Minibinder design against an Actinomycetota aspartokinase

An isoleucine at the end of a helix, with other nonpolar side chains around it and charged residues beyond, marks the binding site on this aspartokinase from Actinomycetota. The binder is a helical miniprotein of 79 residues. All structures and effects on binding here are computed rather than measured, and reflect how a structure prediction model rates the interface.

Target sequence: MGSRDISLRGDGAEPALDRELHKLFVSELIAPSKPFWIVSAWLSDVDLVDNRGGELLEIAPALPVRSLRLIELLDHQVSVGAEVNVVVRDVSHNRPVLRRLEDIRGRSTSGVLRLATKEDLHEKILLSSRLMVSGSMNLTHNGRIKNTEHVTFTDDTDRIERERLSLEQLYGGSLS

Starting binder: MDEEVRRELLAFLKFLRDLERAGSPEEVAEALREYLRDAGPSNPEPVREDLERMAESPYPRIRRIVRKHYRVLIEELAR

Computed backbone of the complex, before any changes:
């Protein structure tokens, strides 16, 4: 067993963050986590996966041949059986995204999407079965770019499992 | 698309095609070794966990191919 931490800091972190997020979401298509966690104070429907070349047709032909955004990726994942937990802050910024996530939750049959809103949320975590992304960054067009201080990526299985249990303890009762 | 991301995805797609075409355990083992070289240096433990999840993939192509070769793939990772 081994582990790696990759820390991204400062204004120049955006391309590396975009690359790692792209990899994370492609990995979730190929080998979905149960569950995949998105914890973020601010959330927007950002572009994450570049399918303009049609590379994903071999795996997921239902996905459009264009750049793919967060909400449609989650919709697709849930539609094919994935389990996704989303926790965001209760602010007006998040209402458009929340409405769309509520629609996905209401339509889900094979997968599940669970939601929670919190008035006081300071954690910023993406957690899969193989990767934890944490830091002072939100998934927004402006917040991520202009306010980035640092982002950490770790693949340490023991730390990921401890964090998964912590998130379930913190938010599991609020998810619906 | 970032060139590193594209390269990693194409390597995975080639891996799937190689597994579909494999006619022997050695060809399966070689496909895995090539994939690990193409995807860059990695800890084998995350690859093992990915194979487990792919054996339960919602995509029938991935699930079927990985289940078919699962023991050979796991044994090769253990070497």

That isoleucine is target I30, which in the starting model lies against binder F12, M54 and I62. The binder's first helix runs from target R19 and K23 toward E55, E58 and I59. Its third helix passes target R130, and the following loop reaches target P32, H76 and V80. The starting design is the first running best.

Variant 1. E4Q, in the binder's first helix, leaves predicted binding unchanged. The glutamate forms salt bridges with target R19 and K23, whereas the neutral glutamine only rests against R19, and binder E8 also stops packing against K23. The charge at position 4 appears dispensable, perhaps because exposed ion pairs gain little over contact with water. The edit is not kept.

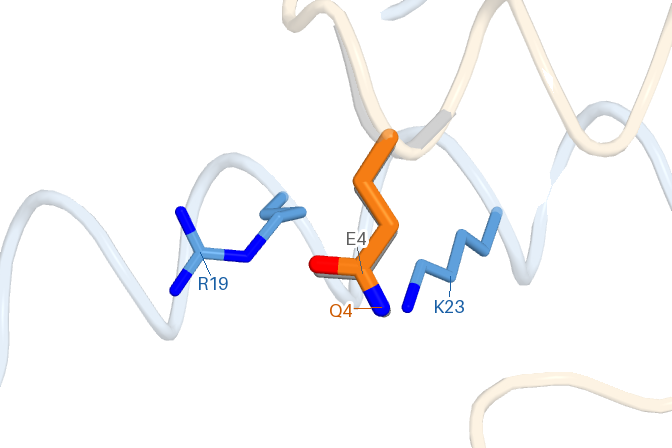
Binder edit E4Q beside target R19 and K23, with the old side chain in gray, the new one in orange and target residues in blue. Here and below, any dashes link polar atoms that lie close in one sampled model; the discussion ignores those that don't recur across predictions.

Variant 2. With M54Y in the third helix, the design ranks about the same as the running best. The tyrosine keeps the methionine's contact with target I30 and extends to A31, while packing is lost between binder V5 and target R19 and between binder E8 and target K23. A ring seems to fit here without net benefit, and methionine stays.

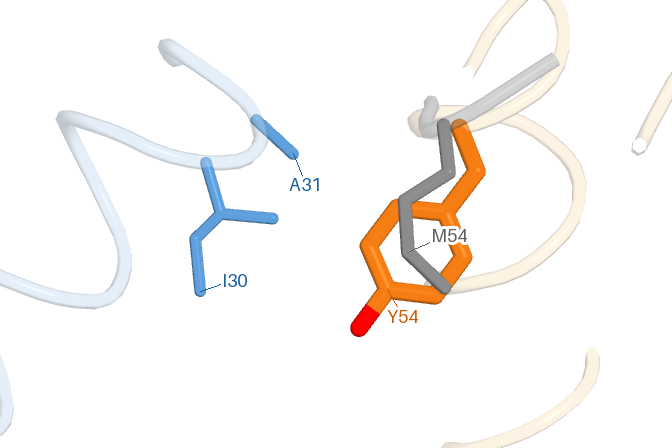
Binder edit M54Y with target I30 and A31.

Variant 3. F12L, in the first helix, reduces predicted binding. Phenylalanine spans target I30 and I59, but leucine reaches only I30. Both are hydrophobic, so the likely cost is the loss of a broad ring that covers more of this nonpolar patch. F12 is retained.

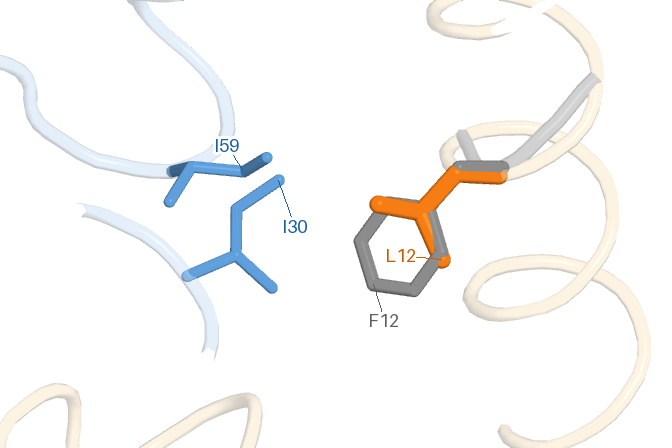
Binder edit F12L with target I30 and I59.

Variant 4. M54R is computed to be unfavorable and is dropped. Where methionine sits against target I30, arginine only grazes I30 and A31. Binder R53 gains packing with target R130, and binder V5 and E8 lose the same contacts as in variant 2. Since those losses are tolerated there, the more plausible cause is a charged group replacing a nonpolar partner of I30.

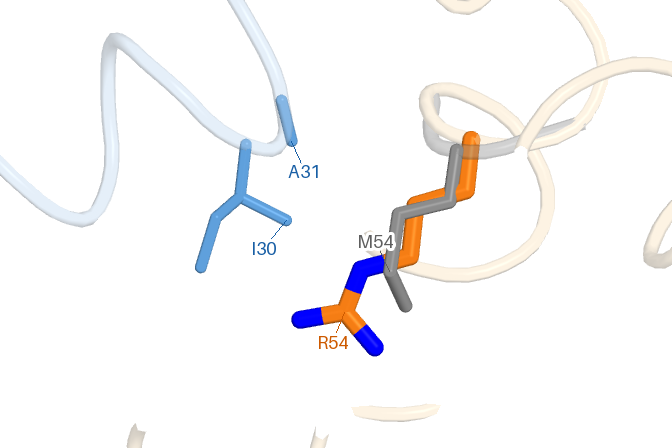
Binder edit M54R with target I30 and A31.

Variant 5. P46K, in the third helix, improves predicted binding. Proline hardly reaches target R130, whereas the long lysine lies against target D155 and hydrogen bonds to its backbone and to T157. This added polar attachment appears to outweigh the loss of a hydrogen bond between binder R53 and target S129. The variant becomes the running best.

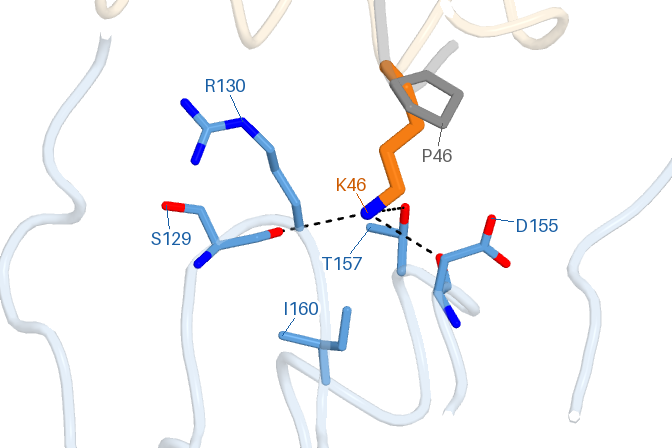
Binder edit P46K among target S129, R130, D155, T157 and I160.

Variant 6. F12I ranks worse than the new running best and is not kept. In this background, both the old and new side chains touch target I30. Elsewhere, binder M54 loses I30 and binder R61 loses its hydrogen bond to the backbone of target E58, while binder E4 comes near the like charge of target E20. Gains between binder R53 and target S129, and between binder Y59 and target H76, evidently do not compensate. As with leucine, a smaller aliphatic group seems a poor substitute for the ring.

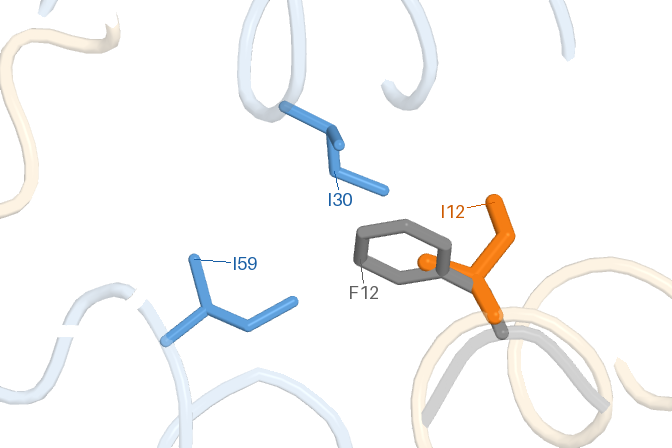
Binder edit F12I with target I30 and I59.

Variant 7. M54E greatly reduces predicted binding and is discarded. The variant cannot be placed on the target with confidence, so its contacts are unknown. Methionine lies on target I30, and a carboxylate there would probably have to shed water with little in return. That reading fits the tolerance of tyrosine and the penalty for arginine.

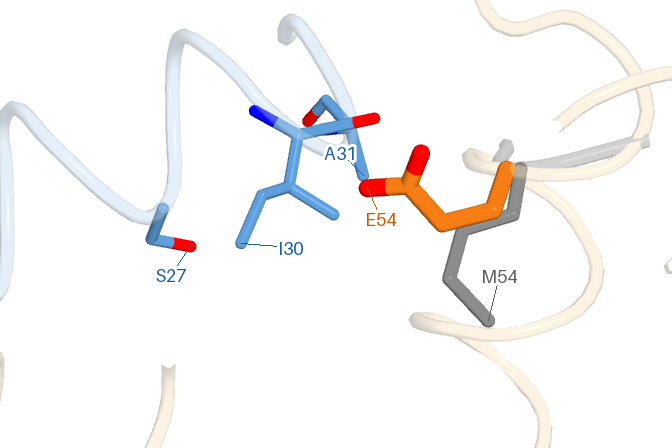
Binder edit M54E, with the variant laid onto the earlier design's pose, near target S27, I30 and A31.

Variant 8. P58I, in the loop after the third helix, ranks far worse, so proline stays. Isoleucine keeps the contacts with target P32 and V80 and adds G81, and binder Y59 gains packing against target H76. These contacts do not explain the result. One possibility is that proline's restricted backbone holds the loop in a shape that suits the target.

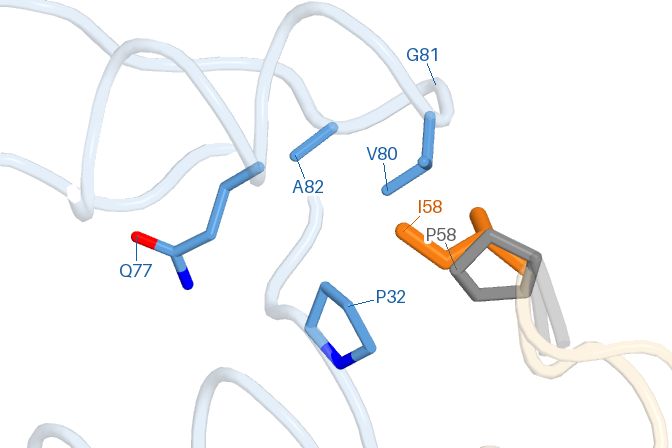
Binder edit P58I among target P32, Q77, V80, G81 and A82.

Variant 9. E4Q, now made alongside K46, again leaves predicted binding unchanged. The salt bridges to target R19 and K23 disappear, and the glutamine merely brushes both residues. The charge thus seems to matter little in either background. The running best keeps E4.

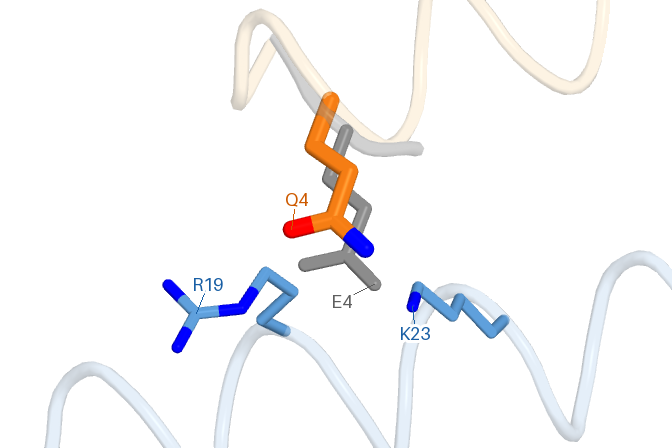
Binder edit E4Q with target R19 and K23.

Variant 10. Predicted binding is reduced by R6V, in the first helix. In the running best, the arginine forms a salt bridge with target E55, while the short valine finds no lasting partner. Binder M1 also loses its packing on target H22 and its backbone hydrogen bond to target D50. Further away, binder R61 stops packing against target E58 and binder Y59 gains packing with target H76. The salt bridge may help seat the binder's N-terminal end, and R6 is retained.

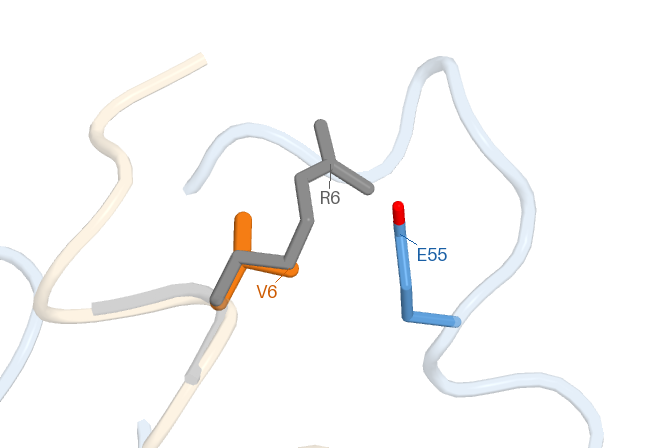
Binder edit R6V with target E55.

Variant 11. R17T, further along the first helix, is computed to be unfavorable. Arginine pairs with target E58, but threonine makes no stable contact with the target. Binder R61 also loses its packing against E58 and its hydrogen bond to that residue's backbone. A weaker hold on this acidic residue is the likely cost, and the edit is dropped.

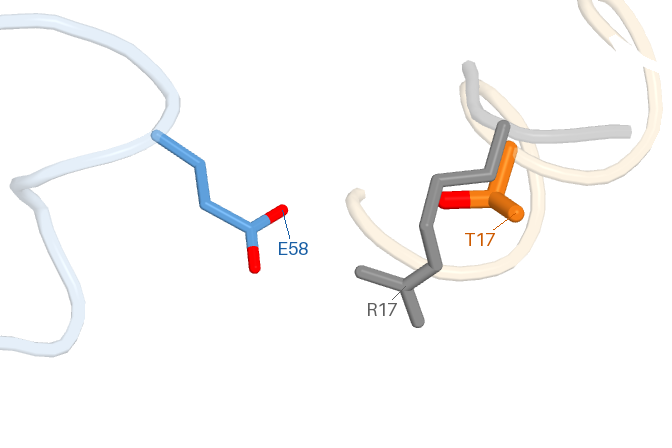
Binder edit R17T with target E58.

Variant 12. F12W ranks level with the running best and is not adopted. Tryptophan touches target I30, as phenylalanine does, and also reaches I59. Taken with the leucine and isoleucine variants, this suggests that position 12 needs an aromatic ring but gains nothing from a larger one.

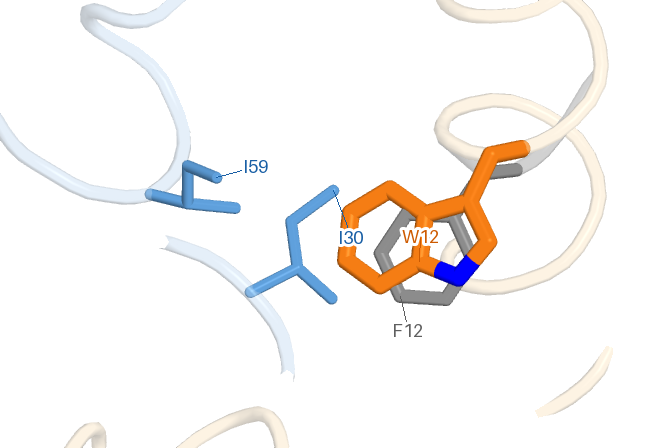
Binder edit F12W with target I30 and I59.

Variant 13. Y59Q, in the loop before the fourth helix, is computed to be favorable. Tyrosine rests on target A60 and hydrogen bonds to H76, and glutamine trades these for a hydrogen bond to the backbone of target L29. The slimmer, flexible amide may suit this spot because it can reach a main-chain group right beside the hydrophobic patch. Q59 joins K46 in the running best.

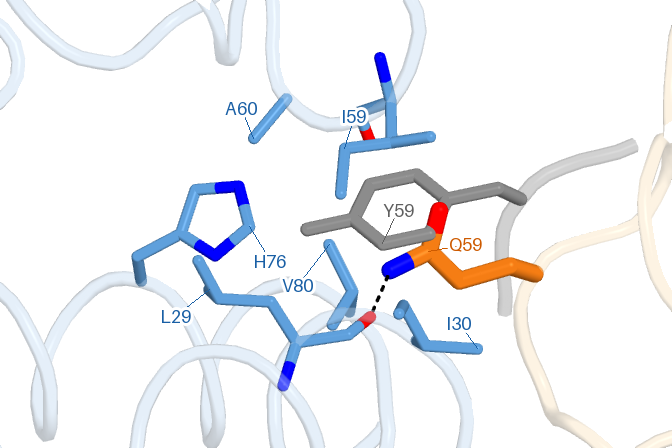
Binder edit Y59Q among target L29, I30, I59, A60, H76 and V80.

Variant 14. With L9W, in the first helix, predicted binding is improved. In the running best, leucine packs only against target E55. Tryptophan spreads across target V26, I30, E55, L56 and I59, and hydrogen bonds to the E55 backbone. Binder L13 and I62 also gain contact with target I59, while binder E4 loses packing with target K23. The indole appears to fill nonpolar space that leucine leaves open while satisfying its own ring NH. The edit is carried forward.

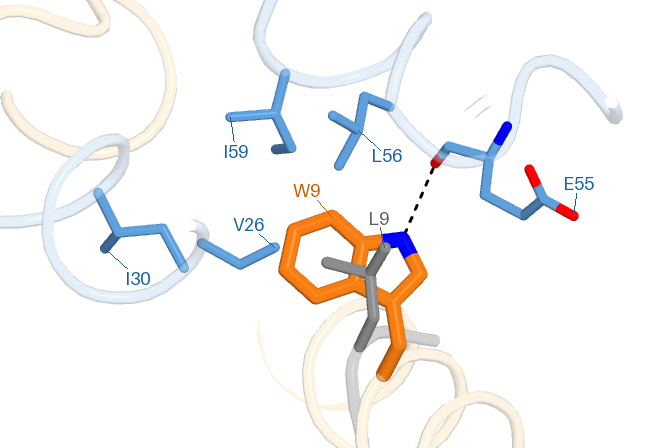
Binder edit L9W among target V26, I30, E55, L56 and I59.

Variant 15. R17V ranks worse and is not kept. The salt bridge to target E58 is lost, and valine has no persistent contact in its place. Binder L13 also comes away from E58, and binder M1 from target H22. Polar threonine and nonpolar valine both fall short here, which points to arginine's reach and charge, although both are also β-branched and less suited to a helix.

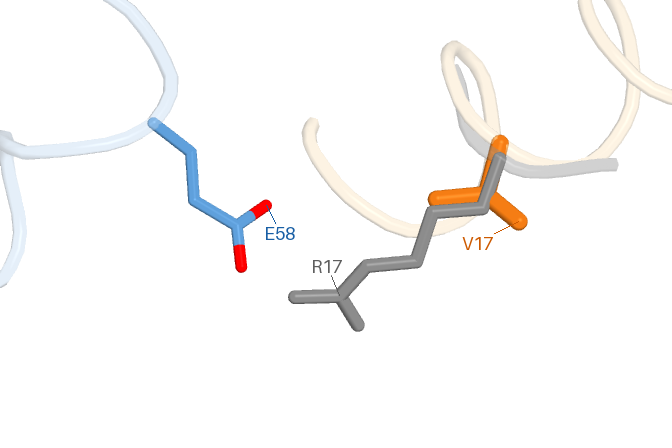
Binder edit R17V with target E58.

The best design overall is variant 14, which carries L9W, P46K and Y59Q. It ranks far better than the starting design, and its interface is predicted with confidence.

Final binder: MDEEVRREWLAFLKFLRDLERAGSPEEVAEALREYLRDAGPSNPEKVREDLERMAESPQPRIRRIVRKHYRVLIEELAR

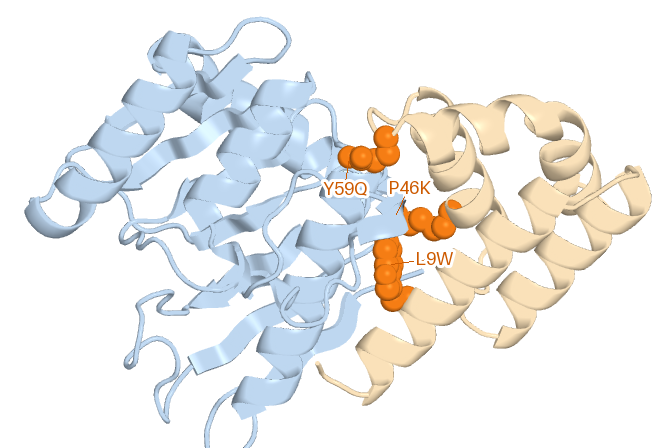
The whole final complex, with the target in pale blue, the binder in pale orange and the side chains that differ from the start as orange spheres.

The predictions favor a binder that covers the hydrophobic patch around target I30 and I59 with large side chains: tryptophan at binder position 9, an aromatic ring at 12, and methionine or tyrosine at 54. Binder L13 and I62 complete this cover, though neither is tested by an edit. Around the patch, the favored residues hydrogen bond to the target backbone, as binder K46 does at D155 and binder Q59 at L29. Arginines at binder positions 6 and 17 suit target E55 and E58, and proline is preferred at binder position 58, while the charge at 4 appears optional. The changes to avoid, by these predictions, are a charge at binder position 54 (especially glutamate), a smaller aliphatic residue at 12, short neutral residues at 6 or 17, and isoleucine in place of the loop proline at 58.